# Side-chain swaps in a nanobody against a cytochrome P450

The target was cytochrome P450 from Streptomyces boncukensis.

Target sequence, possibly a single domain: MTLMTIPEDPHMRARRDVTAALLLAEHQPGPDPTARALCRLRADVAELLPEAQQAAERLPADTRRRDVGLSSVAFARRLLRTGPTGSPADRLRIWAKTTTVLLTYTERKGP

Starting nanobody, numbered sequentially along the chain: QVQLVESGGGLVQAGDSLTLSCAASGRTVIIFAMGWFRQHPGKEREFVASIIILFGPTYYADSVKGRFTISRDDVKNMVYLQMNSLKPEDTAVYYCAAIRGPSDDDGPENYDYWGQGTQVTVSS

All structures and effects on binding described here were computed, and none was measured.

## Variant 1: D105L

D105L: no predicted change in binding. The binder's Asp105, in CDR3, had only grazed target Arg64, and leucine found no lasting partner, although the binder docked differently. The acid apparently contributed little, and the starting design was kept.

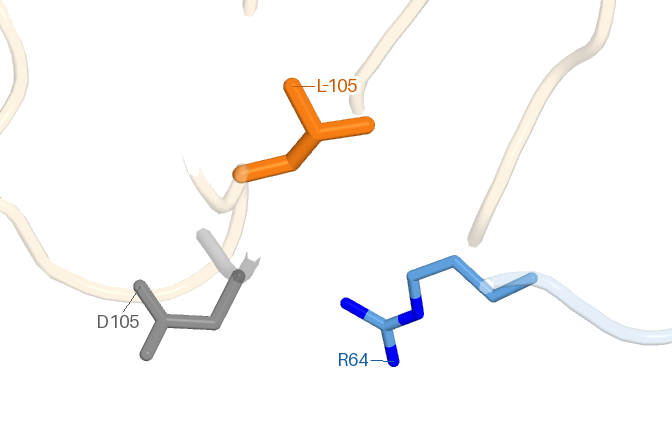
D105L near target Arg64, with the old binder laid onto the new pose, the old side chain gray, the new one orange and the target blue. Dashes in these pictures mark polar contacts in a single prediction; the text counts only contacts that most of the models share.

## Variant 2: F32V

On a first look, F32V seemed to hurt predicted binding. The binder's Phe32, in CDR1, had rested against target Val68 and Val101, whereas the valine variant could not be placed reliably. Valine is also hydrophobic but may have been too short to reach this patch. Phe32 stayed.

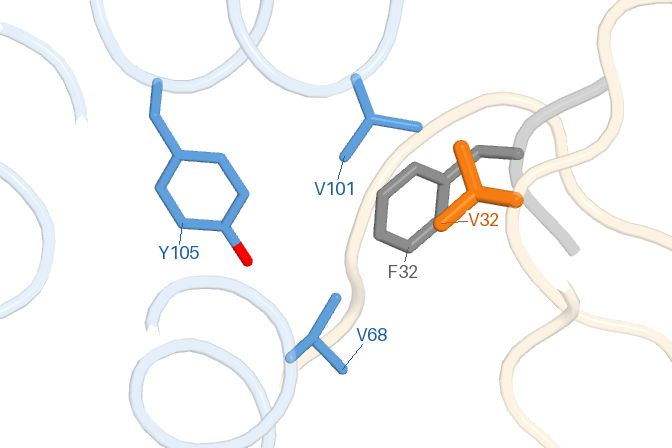
F32V beside target Val68, Val101 and Tyr105.

## Variant 3: P102E

Relative to the best design so far, P102E was predicted to disfavor complex formation. The binder's Pro102, in CDR3, had lain against target Arg65 and Thr104, with its backbone hydrogen-bonded to Arg65. Glutamate offered that arginine an opposite charge, yet no dependable docking emerged. Proline's compact, rigid ring perhaps mattered more than charge, and it was retained.

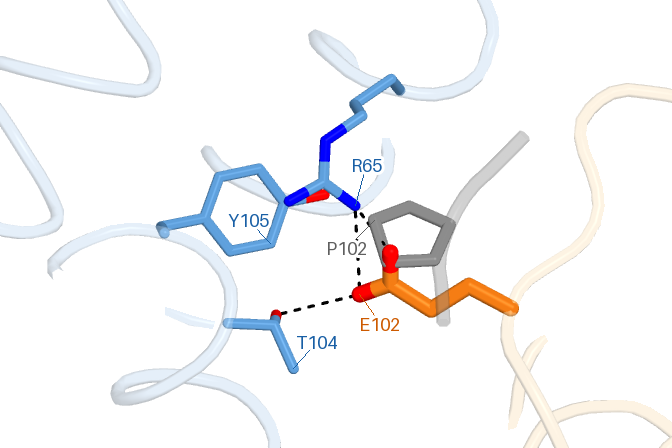
P102E beside target Arg65, Thr104 and Tyr105.

## Variant 4: S103A

Variant S103A gave a gain in predicted affinity. Serine and alanine at this CDR3 position both only brushed target Arg64 and Arg65, so the contacts did not explain why removing the hydroxyl helped. Ala103 was carried forward.

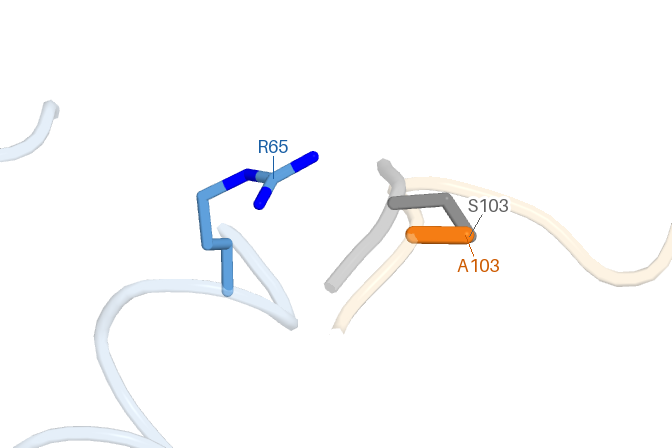
S103A beside target Arg65.

## Variant 5: P102L/D106E

P102L/D106E: a far worse predicted binder. In CDR3, Pro102 had been nestled against target Arg65, Thr104 and Tyr105, while the binder's Asp106 formed a salt bridge with target Arg64. The variant had no trustworthy placement. Leucine may have loosened the loop, or the longer glutamate may have misplaced the charge, but the two effects could not be separated. Both swaps were dropped.

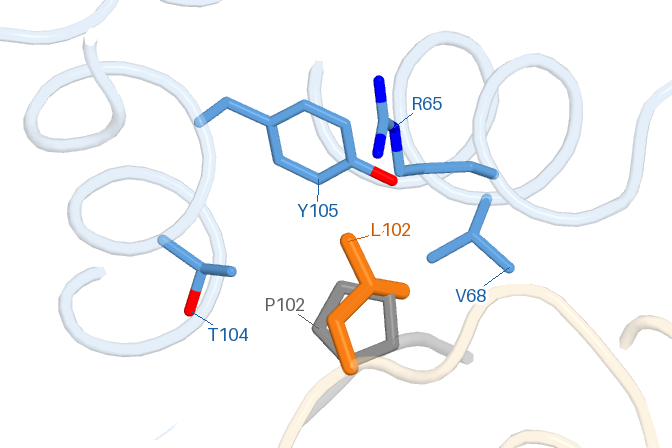
P102L beside target Arg65, Val68, Thr104 and Tyr105.

## Variant 6: L54F

L54F appeared to hurt modelled binding. The binder's Leu54, in CDR2, had sat among target Phe75, Lys97, Thr98 and Val101. With phenylalanine the docking became uncertain, suggesting that this niche suited a branched aliphatic chain better than a broad ring. Leu54 stayed.

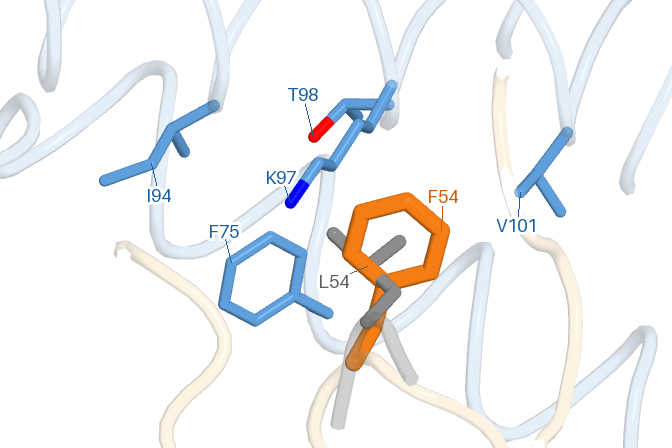
L54F among target Phe75, Ile94, Lys97, Thr98 and Val101.

## Variant 7: F55T/G101R

Compared with the best design so far, F55T/G101R was predicted to favor complex formation. In CDR2, Phe55 had covered target Ser71, Ser72 and Phe75, which threonine scarcely reached. In CDR3, Gly101 had lacked a steady partner, while arginine lightly touched target Thr104, Lys109, Gly110 and Pro111.

Elsewhere, the binder gained hydrogen bonds from its Asp74 backbone to target Lys97 and from its Asp104 to the backbone of target Arg64. Its Val75 met target Asp90, while its Phe32 left target Val101. The benefit may have come from this wider resettling, and neither swap could be credited alone. Both were carried forward.

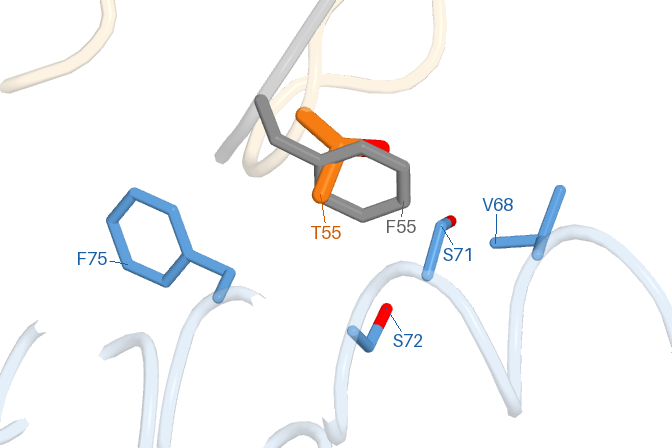
F55T beside target Val68, Ser71, Ser72 and Phe75.

## Variant 8: Y59H

Variant Y59H brought a large loss of predicted affinity. The binder's Tyr59, in CDR2, had leaned on target Arg64, but histidine made no stable contact. Binder Asp104 also lost its hydrogen bonds to the backbone of target Arg64 and Arg65, and binder Thr28 left target Thr19. Tyrosine's larger ring probably supported the arginine and helped seat CDR3. The swap was discarded.

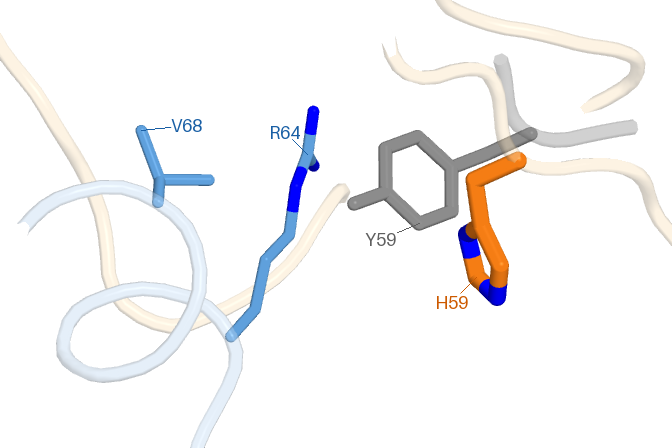
Y59H beside target Arg64 and Val68.

## Variant 9: F32L

F32L: essentially no change in computed binding. The binder's Phe32 had touched target Val68, and leucine touched target Val101 instead. Some other contacts lapsed, including binder Val75 with target Asp90, and binder Arg27 approached the similarly charged target Arg93. Leucine perhaps retained the hydrophobic reach that valine had lacked, but without a gain, Phe32 remained.

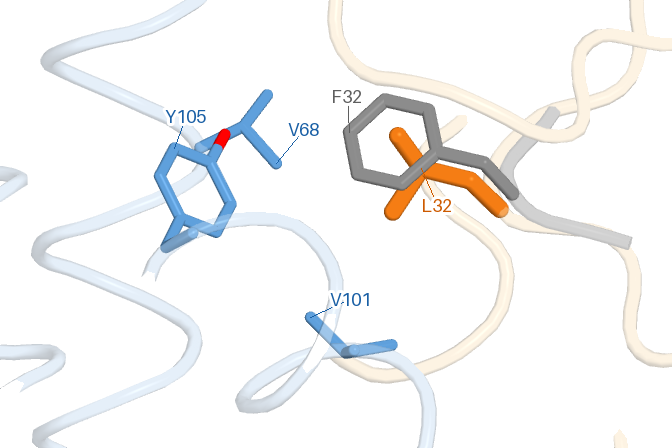
F32L beside target Val68, Val101 and Tyr105.

## Variant 10: A103V

A quick check of A103V suggested that it helped predicted binding. Like alanine, valine in this CDR3 position merely skimmed target Arg64 and Arg65, leaving the gain unexplained by contacts. A beta-branched side chain restricts the backbone and might have steadied the loop. Val103 joined Thr55 and Arg101 in the best design so far.

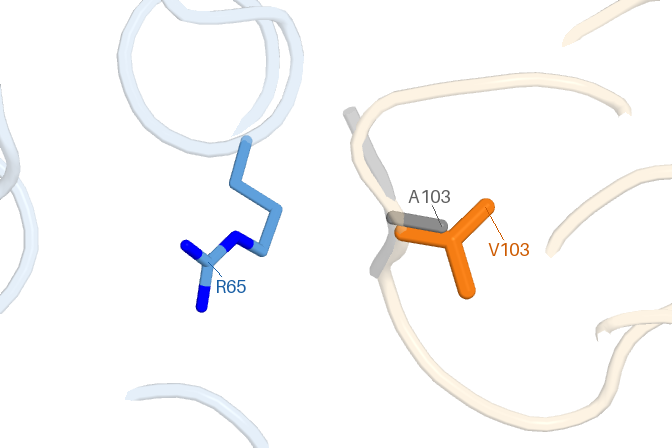
A103V beside target Arg65.

## Variant 11: L54F

Against the updated best design so far, L54F was predicted to disfavor complex formation strongly. The CDR2 ring kept all of leucine's partners and added target Ser72, and binder Asn77 gained a hydrogen bond to target Lys97. However, in CDR1, Arg27 lost its salt bridge with target Glu26, and Thr28 and Ile30 left target Leu23 and Leu22, respectively. Accommodating the ring may have pried that loop away. Leu54 again stayed.

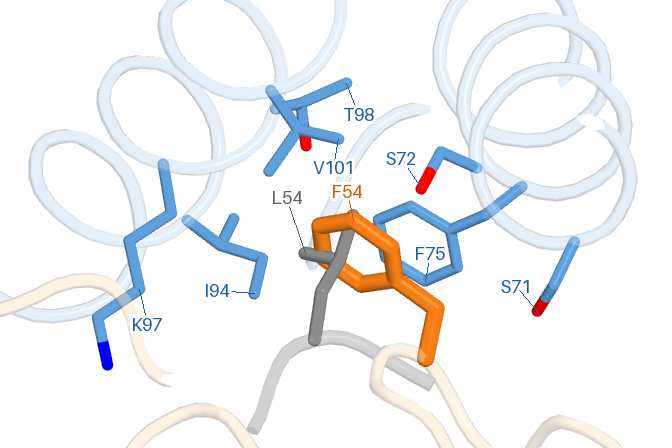
L54F among target Ser71, Ser72, Phe75, Ile94, Lys97, Thr98 and Val101.

## Variant 12: D104W

Variant D104W led to a steep fall in predicted affinity. The binder's Asp104, in CDR3, had formed a salt bridge with target Arg65 and hydrogen bonds to the backbone of both Arg64 and Arg65. Tryptophan only grazed target Arg64, and binder Pro102 slipped off target Arg65. A new hydrogen bond from binder Asn77 to target Lys97 did not compensate. The site appeared to need a small carboxylate, and Asp104 was kept.

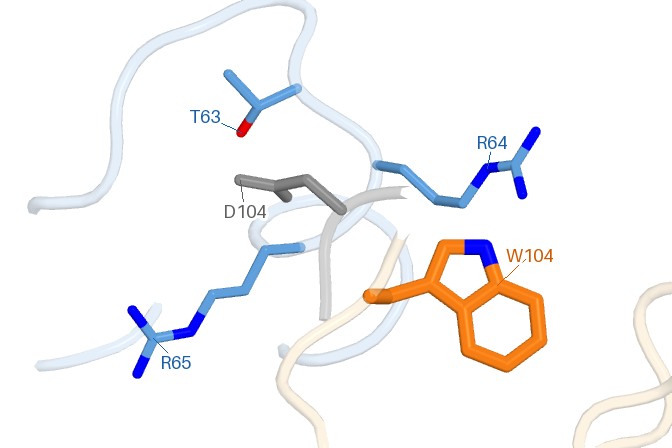
D104W beside target Thr63, Arg64 and Arg65.

## Variant 13: P102I

P102I: a much worse binder in the prediction. Isoleucine kept the CDR3 proline's partners, added target Val68 and made a backbone hydrogen bond to target Arg65, while binder Thr55 engaged target Ser71. Yet binder Asp104 stopped packing against target Arg65, binder Thr28 left target Leu23, and binder Asp74 lost its hydrogen bond to target Lys97. These mixed changes did not clearly account for so large a drop, though proline's hold on the loop's shape might. Pro102 remained.

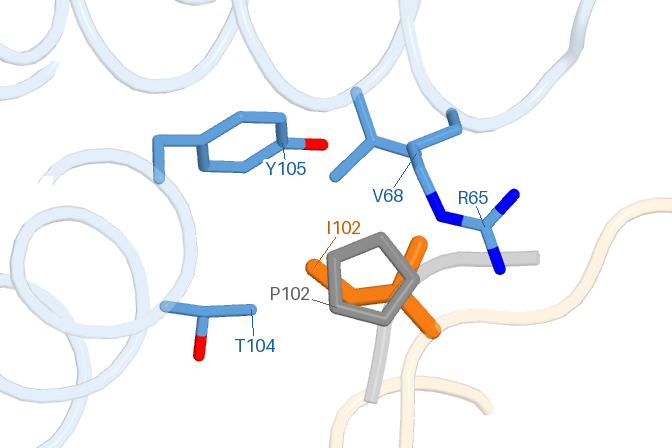
P102I beside target Arg65, Val68, Thr104 and Tyr105.

## Variant 14: I52G/I53L

I52G/I53L seemed to hurt computed binding badly. In CDR2, glycine gave up the contact that Ile52 had made with target Val68. Binder Leu53 formed a backbone hydrogen bond to target Lys97, which isoleucine had hardly touched, and binder Thr28 left target Leu23. Lost hydrophobic packing and a floppier loop were plausible causes, although neither swap was tested alone. Both were dropped.

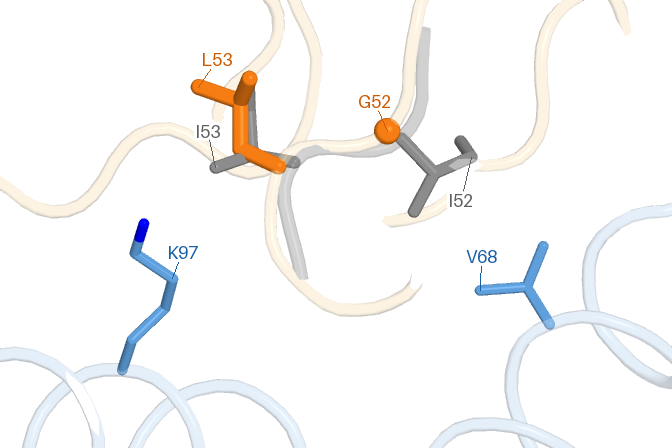
I52G/I53L beside target Val68 and Lys97.

## Variant 15: Y59A

Relative to the best design so far, Y59A was expected to disfavor complex formation sharply. Alanine removed the CDR2 ring that had rested on target Arg64, and no reliable arrangement was found. As with histidine, a smaller side chain apparently could not support the arginine. Tyr59 stayed.

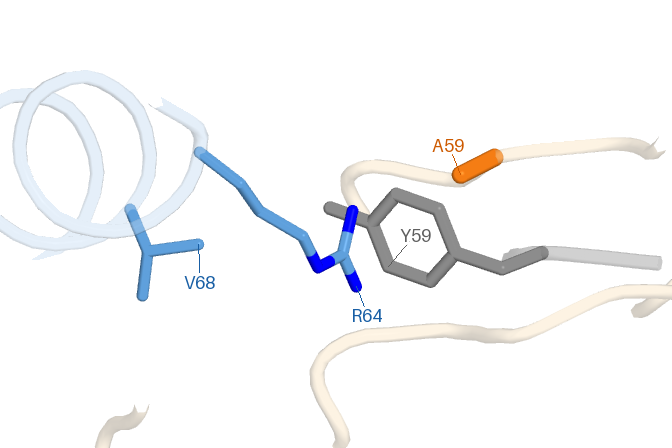
Y59A beside target Arg64 and Val68.

## Variant 16: I30T

Variant I30T produced a gain in predicted affinity. The binder's Ile30, in CDR1, had pressed against target Leu22, Lys97 and Thr100, while the smaller, polar threonine only brushed Lys97. Its neighbors took over: binder Val29 settled against target Leu22 and Ala96, and the backbone of binder Thr28 hydrogen-bonded to target Lys97.

In exchange, binder Arg27, Thr28 and Asp74 lost their respective links to target Glu26, Leu23 and Lys97. The smaller side chain may have let CDR1 lie more comfortably on the target's helices. Thr30 was carried forward.

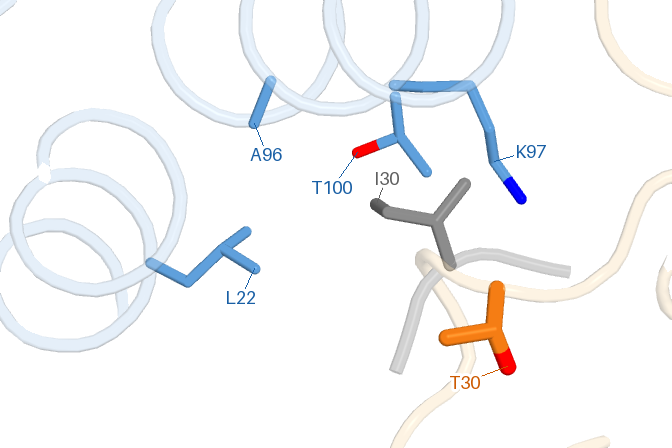
I30T beside target Leu22, Ala96, Lys97 and Thr100.

## Variant 17: T55F

T55F: about the same predicted binding. In CDR2, Thr55 had rested on target Phe75. The restored phenylalanine also reached target Val68, Ser71 and Ser72, and binder Leu54 picked up target Ser72. The extra packing brought no clear benefit, suggesting a tolerant position, and Thr55 was kept.

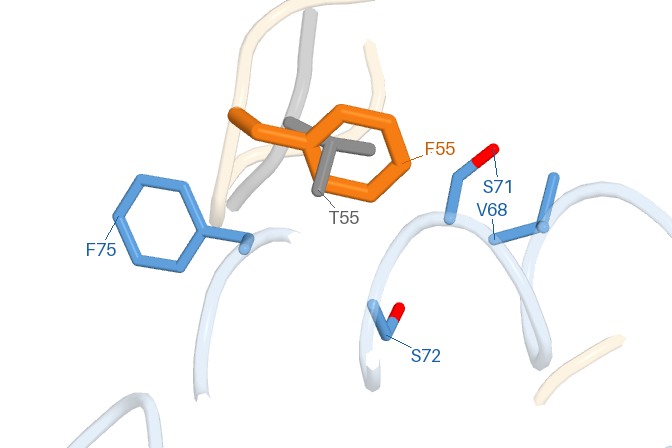
T55F beside target Val68, Ser71, Ser72 and Phe75.

## The final design: I30T/F55T/G101R/S103V

Variant 16 was the best overall, with far better predicted binding than the starting nanobody and a confidently modelled interface.

Final sequence: QVQLVESGGGLVQAGDSLTLSCAASGRTVTIFAMGWFRQHPGKEREFVASIIILTGPTYYADSVKGRFTISRDDVKNMVYLQMNSLKPEDTAVYYCAAIRRPVDDDGPENYDYWGQGTQVTVSS

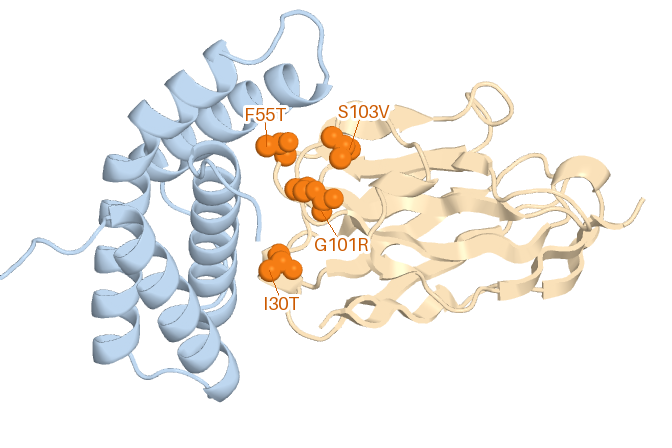
The whole final complex, with the target pale blue, the binder pale orange and the side chains that differ from the start as orange spheres.

## What the predictions favored against this target

Around target Arg64 and Arg65, the predictions favored a small acid at binder position 104, tyrosine at 59 and proline at 102. Every replacement tried at these positions fared worse. Binder Asp106 added a salt bridge, though it was never changed alone. At binder position 103, valine was preferred to alanine, and alanine to serine.

On the helical face bearing target Val68, Phe75 and Val101, the predictions favored hydrophobic side chains of fitting size: leucine at binder position 54, phenylalanine or leucine at 32, and probably isoleucine at 52. Binder position 55 accepted threonine or phenylalanine, and the contribution of binder Arg101 was never isolated. Near target Leu22 and Lys97, threonine was preferred at binder position 30, with Val29 and the CDR1 backbone making the contacts.

The changes to avoid in the binder were replacing Pro102, shrinking Tyr59, trading Asp104 for a bulky aromatic, cutting Phe32 down to valine, enlarging Leu54 to phenylalanine, and the pair I52G/I53L. Extra contact at the swapped residue was a poor guide to predicted affinity, so each swap was best judged across the whole interface.